Reading a mixed surface: polar loop, greasy groove and a helical minibinder

How does a small helical protein hold on to a surface that asks for two kinds of chemistry at once? One part of this site is greasy, built from side chains on a helix and on neighbouring strands. Right beside it runs a loop whose backbone polar groups need hydrogen-bonding partners. A binder has to cover the first without leaving the second unsatisfied.

The target is an ExbD/TolR family protein from Burkholderiales, and the binder is a minibinder of 91 residues. Every structure and every outcome described here is computed from predicted complexes, not measured in a laboratory, so whether any of these designs truly binds is unknown.

Target sequence: PKANGAPTQTPKQPLRLGLDAEGTLYLGDERITAEELATRAAAAAKTDPTTEVQLRADVKVPYGRVAELIGQLQAAGLSRIGFITSTAAPSR

Starting binder sequence: SREIEEKYFDKIVEALKKGKAVEAMEEFIKELSGGRPVREEQMEFFKHLQRNADREFAEYAKKVKDPEALEREAEDMVKTGMNIAKLVVAN

Computed backbone of the complex, before any changes:
Amino acid sequence: PKANGAPTQTPKQPLRLGLDAEGTLYLGDERITAEELATRAAAAAKTDPTTEVQLRADVKVPYGRVAELIGQLQAAGLSRIGFITSTAAPSR
Amino acid sequence: SREIEEKYFDKIVEALKKGKAVEAMEEFIKELSGGRPVREEQMEFFKHLQRNADREFAEYAKKVKDPEALEREAEDMVKTGMNIAKLVVAN
């Protein structure tokens, strides 16, 4: 809905990541690239290395895709990662 | 958690080769948690992911017959799964 503004990722809010069955990566409701994630994760870690990441991953997500994403987050300095299984595409 | 990882590593590698990593990883994560309950949503995520690992290793083994390559792949996947389990327990 147009009345629901895009989520804003601030230093004291968790990074809401989505990973669908095809391996497509989302930050909040917006599709992002791996390069954009690296930039956003590094910035969050610089501001607050205890920033929580909430990863919503489709039940069918490939194992290697999840492993890649976790490695990228940890390399950027984020290690507080909560996991949620999803059977639906990330909300917009 | 290094000692617990060393205790379970070979067992989980052998289980993955038989398509049974889910149960072995569940035993590992429960001991790793030290008796603290793992949040149900995170345990469900971890178990679904390990089912995917079982499926994907089986697919790999259909294509790759070199025993050393199969062993290395299984070991790599188990190391990855153990690292994820540590994050699950920590959060």

On the target, the loop runs from D58 to P62 and leads into a helix carrying Y63, V66, A67, I70 and Q74. The strand residues L55, A57, I81, F83 and I84 lie alongside, followed by T85. The binder meets this surface mainly with its helices 3 and 4. In the starting model, helix 3 brings F45 to the target's F83, L49 to Y63 and V66, and the side chains of N52 and E56 to the backbone of the loop and of Y63. Helix 4 adds M77, T80, I84, L87 and V88, mostly against greasy target residues. Each variant below changes the best design so far, and the question each time is what the change does to the prediction.

What happens with a swap of N to H at position 52, on helix 3 facing the loop? The modelled interface deteriorates sharply, and the starting design stays the best so far. The binder's N52 uses its side chain to hydrogen-bond the backbone of the target's V59 and V61. With histidine, the model cannot place the new side chain with any certainty, so those bonds can't be counted on. A likely reason is size: the histidine ring is bulkier than asparagine's compact amide.

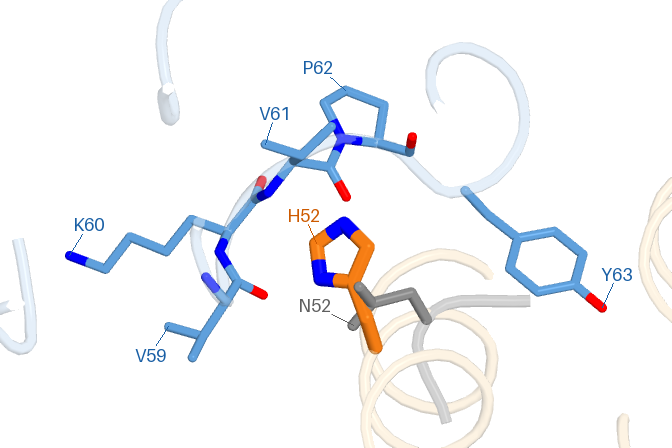
Close-up of the N to H swap at position 52, with the old side chain in gray, the new one in orange and target residues V59, K60, V61, P62 and Y63 in blue. Throughout, dashed lines are the polar contacts of just the one model drawn; the text counts only contacts that most of the models share.

Next, helix 4: what does a swap of T to S at position 80 do, where the side chain faces the target's helix? Here the modelled interface improves, and the variant becomes the best design so far. The binder's T80 touches the target's Y63 and A67, while S80 touches only Y63. Elsewhere, N83 gains a hydrogen bond to the target's Q74, but H48 loses T85 and L87 loses I70. Serine is smaller, which may ease the fit, though the contacts alone don't settle why the prediction rises.

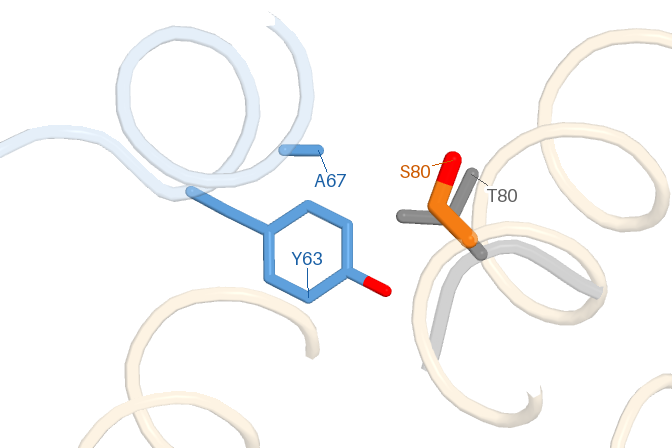
Close-up of the T to S swap at position 80, with target residues Y63 and A67.

Two swaps now come together on helix 3: F to Q at position 45 and H to V at position 48. Does the pair help? No, the modelled interface deteriorates by a large margin, and the serine variant is kept. F45 rests on the target's F83 and T85, with its own backbone bonded to T85. Q45 still reaches F83, adds I84 and hydrogen-bonds T85 through its side chain. V48 gives up the hydrogen bond that H48 makes to the backbone of V59 and leans on T85 instead. Losing an aromatic side chain beside F83 may be part of the cost, but this pair cannot say which swap matters more.

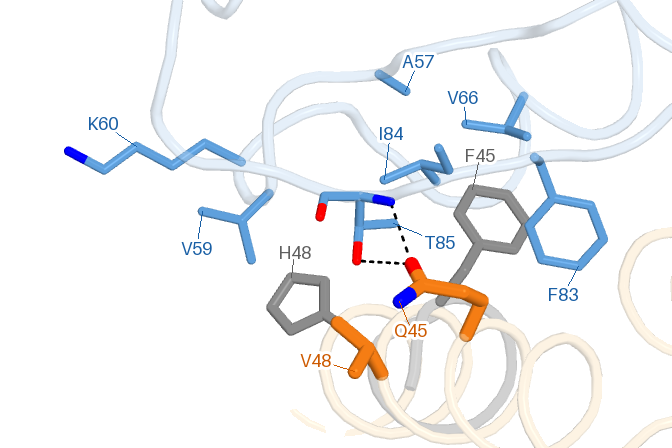
Close-up of the swaps F to Q at position 45 and H to V at position 48, with target residues A57, V59, K60, V66, F83, I84 and T85.

Suppose position 48 changes by itself, from H to N. Which way does the prediction move? It moves up: the modelled interface improves, and N48 is carried forward. Yet the local contacts read the same before and after, since both side chains hydrogen-bond the backbone of the target's V59 and pack against that residue. The only recorded gain is elsewhere, where the binder's L87 regains I70. Asparagine is the smaller polar residue and may sit more easily here, but the contacts offer little proof.

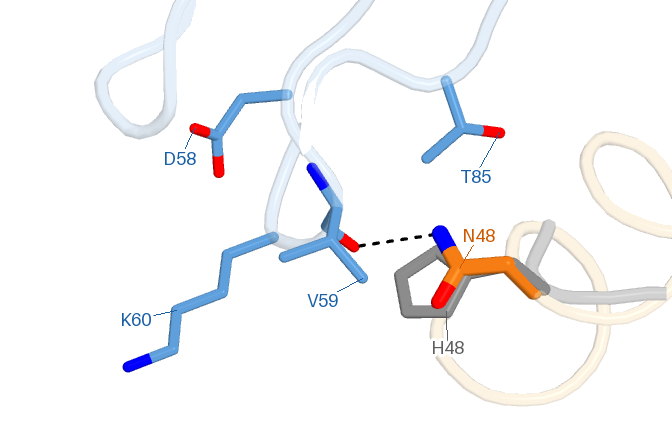
Close-up of the H to N swap at position 48, with target residues D58, V59, K60 and T85.

What if E becomes Q at position 56, where helix 3 meets the start of the target's helix? The shape barely changes, but the charge disappears. The modelled interface deteriorates severely, so E56 stays. That glutamate lies against the target's P62 and Y63, and its side chain hydrogen-bonds the backbone of Y63. The prediction gives no reliable position for Q56. Since the two side chains are so close in size, the lost negative charge is the likeliest cause.

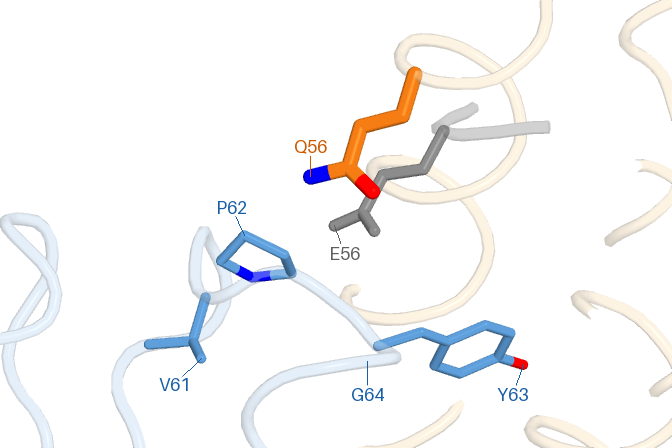
Close-up of the E to Q swap at position 56, with target residues V61, P62, Y63 and G64.

Can a swap of E to D at position 31, on helix 2, change anything? Hardly: the modelled interface holds level, and the best design so far is left as it was. Neither side chain has a lasting contact with the target. The swap also keeps the negative charge, so a flat result is what one would expect from a residue away from the interface.

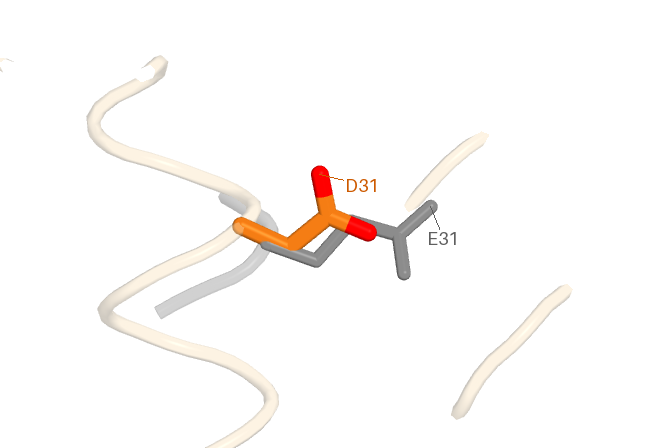
Close-up of the E to D swap at position 31, where no target residue is close enough to be drawn.

Back at position 45, what does a swap of F to I do, keeping the side chain greasy but removing its ring? The modelled interface deteriorates greatly, and F45 remains. The contact list would not have warned of it: F45 touches the target's F83, and I45 touches F83 and T85. L49 also gains F83, and L87 gains I81. Isoleucine is smaller and not aromatic, so the likely loss is the broad, flat surface that phenylalanine offers to F83. The earlier glutamine at this position lacks that too.

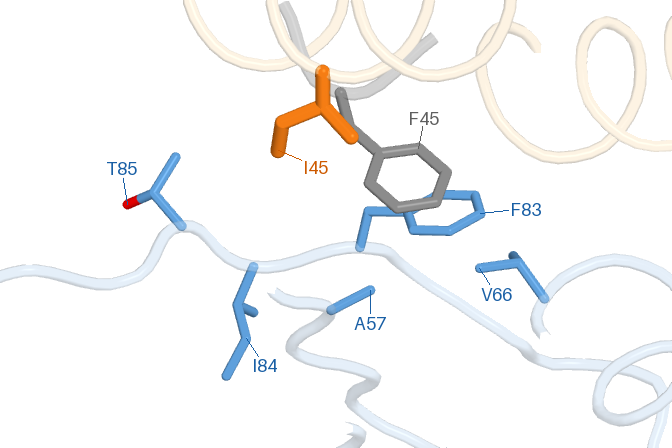
Close-up of the F to I swap at position 45, with target residues A57, V66, F83, I84 and T85.

Helix 4 next takes two swaps at once, M to F at position 77 and N to A at position 83. What becomes of the prediction? The modelled interface deteriorates, though less drastically than in the worst cases, and neither swap is kept. F77 retains what M77 has, a hydrogen bond from its own backbone to the target's Y63 and packing on that residue. A83, however, loses the hydrogen bond that N83 makes to Q74, while L87 picks up contact with Q74. Alanine has no polar side chain to replace that bond, a plausible cost, but the bulkier F77 could contribute as well.

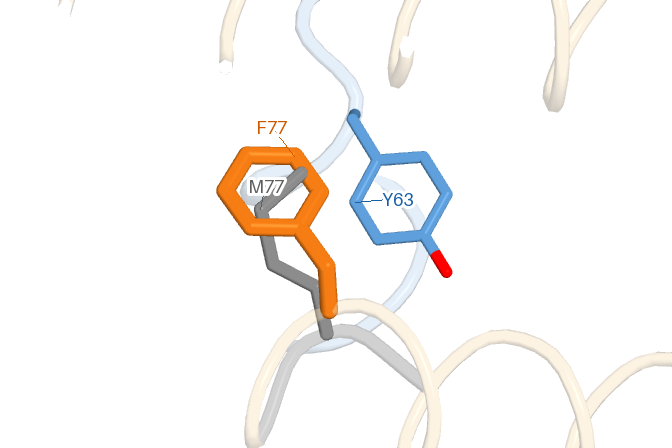
Close-up of the M to F swap at position 77, with target residue Y63.

Another pair follows on helix 3: Q to S at position 42 and E to D at position 56. Do two shorter side chains weaken the design? On the contrary, the modelled interface improves, and both swaps are carried forward. S42 gives up Q42's hydrogen bond to the backbone of the target's F83 and keeps only a marginal contact there. D56 no longer packs on P62 and Y63 but still hydrogen-bonds the backbone of Y63. Meanwhile E41 gains packing on T85 and a bond to its backbone, and F45 gains L55, whereas S80 loses Y63 and L87 loses I70. Aspartate keeps the negative charge that glutamine lacks, which may explain why it is tolerated, but the gain belongs to the pair.

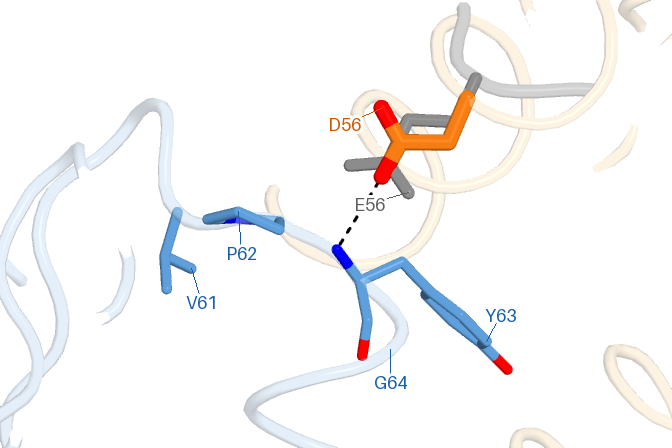
Close-up of the E to D swap at position 56, with target residues V61, P62, Y63 and G64.

In this new setting, does returning position 48 from N to H undo the earlier gain? It does not: the modelled interface stays about where it was, and N48 is retained. H48 packs on the target's V59 and T85 but drops the hydrogen bond to the backbone of V59. E41 also loses its contacts with T85, and F45 loses L55. Both residues are polar and modest in size, so the position seems able to accept either, and the earlier advantage of asparagine looks dependent on its surroundings.

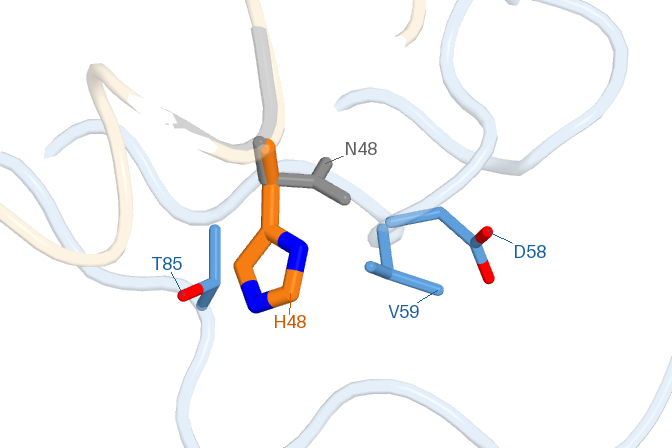
Close-up of the N to H swap at position 48, with target residues D58, V59 and T85.

How about a much larger side chain there, with N to W at position 48? The modelled interface deteriorates heavily, and tryptophan is dropped. On paper it has more to offer, since W48 keeps the hydrogen bond to the backbone of V59 and packs on A57, V59 and V66. E41 loses its hold on I84 and T85, but the histidine variant also loses the T85 contacts at no predicted cost. Sheer bulk is the likelier problem, perhaps forcing neighbours to give way.

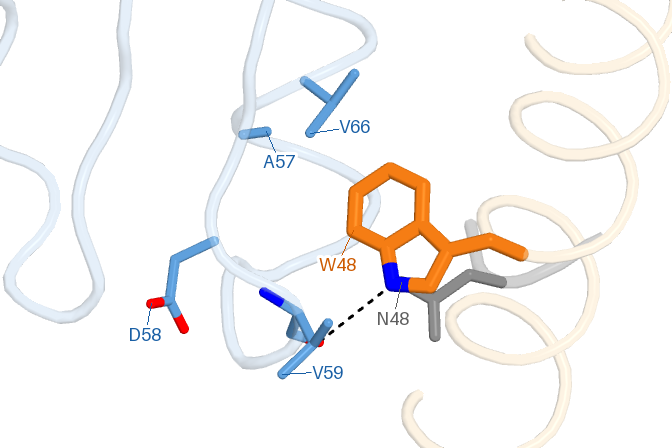
Close-up of the N to W swap at position 48, with target residues A57, D58, V59 and V66.

Could an aromatic residue serve at position 56, with D changed to Y? Again the modelled interface deteriorates by a wide margin, so D56 stays. The aspartate's side chain hydrogen-bonds the backbone of the target's Y63. The tyrosine has no trustworthy placement in the prediction, so no contact can be credited to it. Tyrosine is larger and carries no negative charge, and the neutral glutamine also fared badly here.

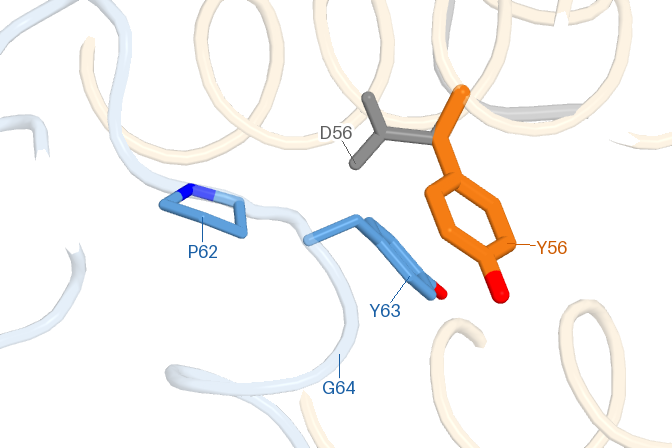
Close-up of the D to Y swap at position 56, laid onto the earlier design's pose, with target residues P62, Y63 and G64.

One residue earlier on helix 3, what does a swap of R to I at position 55 cost? A great deal: the modelled interface deteriorates strongly, and the arginine is kept. R55 hydrogen-bonds the backbone of the target's K60 and V61 with its side chain. I55 keeps no lasting contact with the target. E41 also lets go of I84 and T85, while I84 of the binder gains A67. The simplest inference is that a greasy side chain cannot supply the hydrogen bonds this loop receives from arginine.

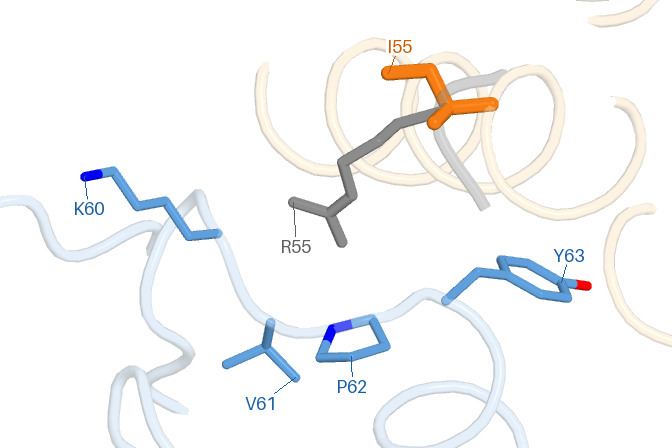
Close-up of the R to I swap at position 55, with target residues K60, V61, P62 and Y63.

Can L give way to Y at position 49, in the greasy middle of helix 3? The modelled interface deteriorates, plainly if not dramatically, and L49 is retained. Both side chains pack on the target's Y63 and V66, and D56 even gains contact with Y63, while E41 loses I84 and T85. The local contacts therefore don't explain the drop. Tyrosine is larger and has a polar hydroxyl, either of which may suit this greasy spot less well.

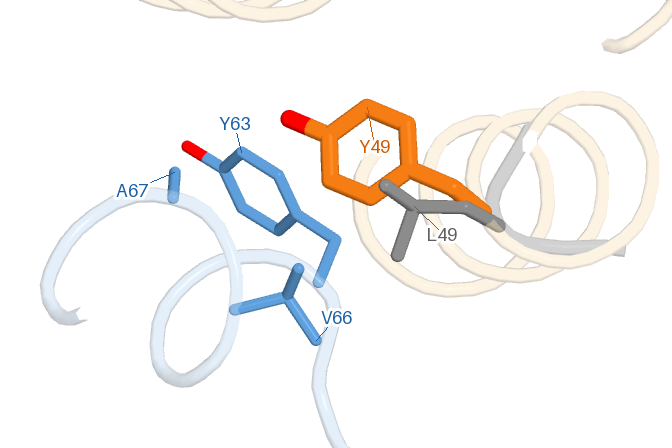
Close-up of the L to Y swap at position 49, with target residues Y63, V66 and A67.

What if two polar side chains facing the loop turn greasy together, N to L at position 52 and D to W at position 56? The modelled interface deteriorates profoundly, and neither swap is kept. N52 bonds the backbone of V59 and V61, and D56 bonds that of Y63. In the variant, neither new side chain has a dependable position. Leucine and tryptophan cannot replace the lost amide and acid, a likely reason for the fall, although the share due to each swap is unknown.

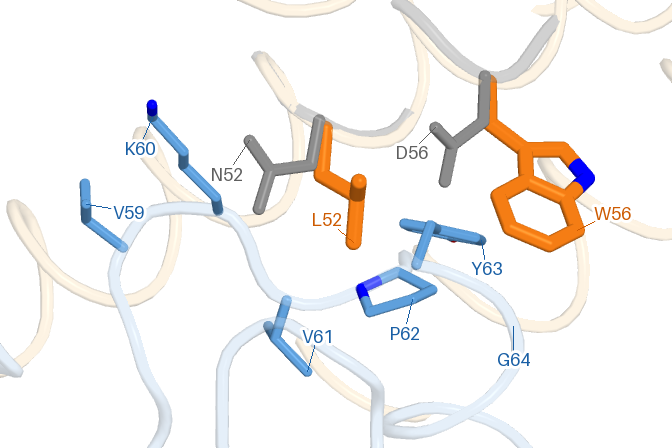
Close-up of the swaps D to W at position 56 and N to L at position 52, laid onto the earlier design's pose, with target residues V59, K60, V61, P62, Y63 and G64.

Does a smaller greasy residue do better at position 55, with R to V there and L to M at position 87 on helix 4? It does not, for the modelled interface deteriorates substantially and both originals remain. V55 loses R55's bonds to the backbone of K60 and V61. M87 keeps L87's contact with Q74 but trades F83 for S79 and I81. Because isoleucine at position 55 was costly by itself, losing arginine's polar reach probably matters here too, but the effect of methionine stays hidden.

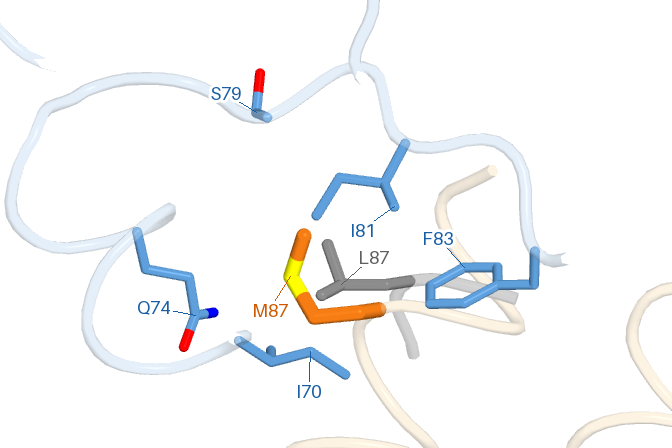
Close-up of the L to M swap at position 87, with target residues I70, Q74, S79, I81 and F83.

Is a polar side chain needed at position 48 at all, or will a swap of N to V do? The modelled interface is essentially unchanged, and N48 stays in place. V48 loses the hydrogen bond to the backbone of V59 but packs on V59 and T85. E41 loses I84 and T85, again without a predicted penalty. Valine is small, and its extra greasy contact may offset the missing bond. This also makes valine a less likely culprit in the earlier pair with glutamine, though the background has since changed.

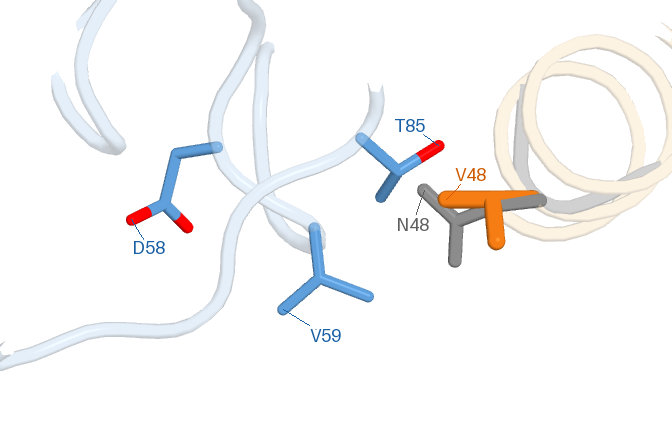
Close-up of the N to V swap at position 48, with target residues D58, V59 and T85.

Finally for helix 3, does E41 itself matter when it is swapped from E to N at position 41? Apparently little: the modelled interface neither gains nor loses noticeably, and E41 is left alone. The glutamate packs on the target's I84 and T85 and bonds the backbone of T85, whereas N41 has only a faint contact with F83. F45 also loses L55. Contacts at this edge of the site seem to be optional, perhaps because the firmer hold lies elsewhere.

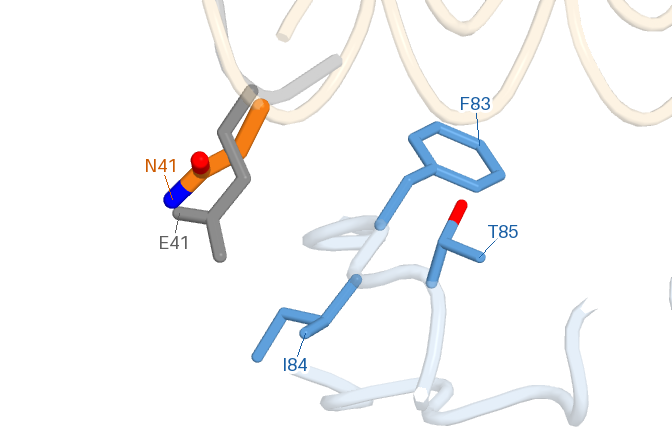
Close-up of the E to N swap at position 41, with target residues F83, I84 and T85.

The best design overall is therefore the one carrying S42, N48, D56 and S80, and its modelled interface is far better than that of the starting design.

Final binder sequence: SREIEEKYFDKIVEALKKGKAVEAMEEFIKELSGGRPVREESMEFFKNLQRNADRDFAEYAKKVKDPEALEREAEDMVKSGMNIAKLVVAN

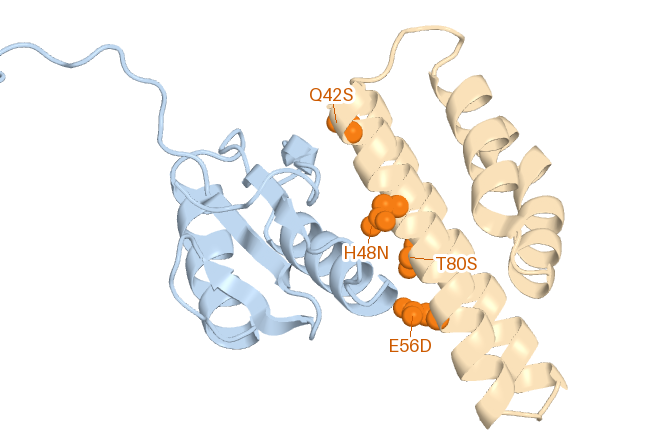
The whole final complex, with the target in pale blue, the binder in pale orange and the side chains that differ from the start as orange spheres.

What does this target want from a binder? The predictions favor a polar helix face toward the loop and the start of the target's helix. Asparagine at 52 and arginine at 55 supply side-chain hydrogen bonds to the backbone of V59, K60 and V61, and every replacement tried at either position was costly, alone or in a pair. Position 56 favors an acid that bonds the backbone of Y63: glutamate and aspartate both serve, while glutamine, tyrosine and, in a pair, tryptophan do not.

Beside that polar strip, the predictions favor a greasy one. Position 45 calls for phenylalanine against F83, since neither isoleucine nor, in a pair, glutamine replaced it. Leucine at 49 is preferred to tyrosine against Y63 and V66. On helix 4, serine at 80 was modelled as better than threonine. M77 and G81 bond Y63 through their own backbones, and I84, L87 and V88 cover I70, Q74 and F83. Most of these helix 4 positions were never tested alone, so their side-chain needs remain less certain.

Position 48 is forgiving of asparagine, histidine and valine but not of tryptophan, and position 41 tolerates losing its contacts. What to avoid, then, is greasy or oversized residues facing the loop, loss of the acid at 56, and loss of the aromatic ring at 45. The wider lesson is that a longer contact list does not guarantee a better prediction: what matters more is which contacts are kept, and whether the new side chain fits.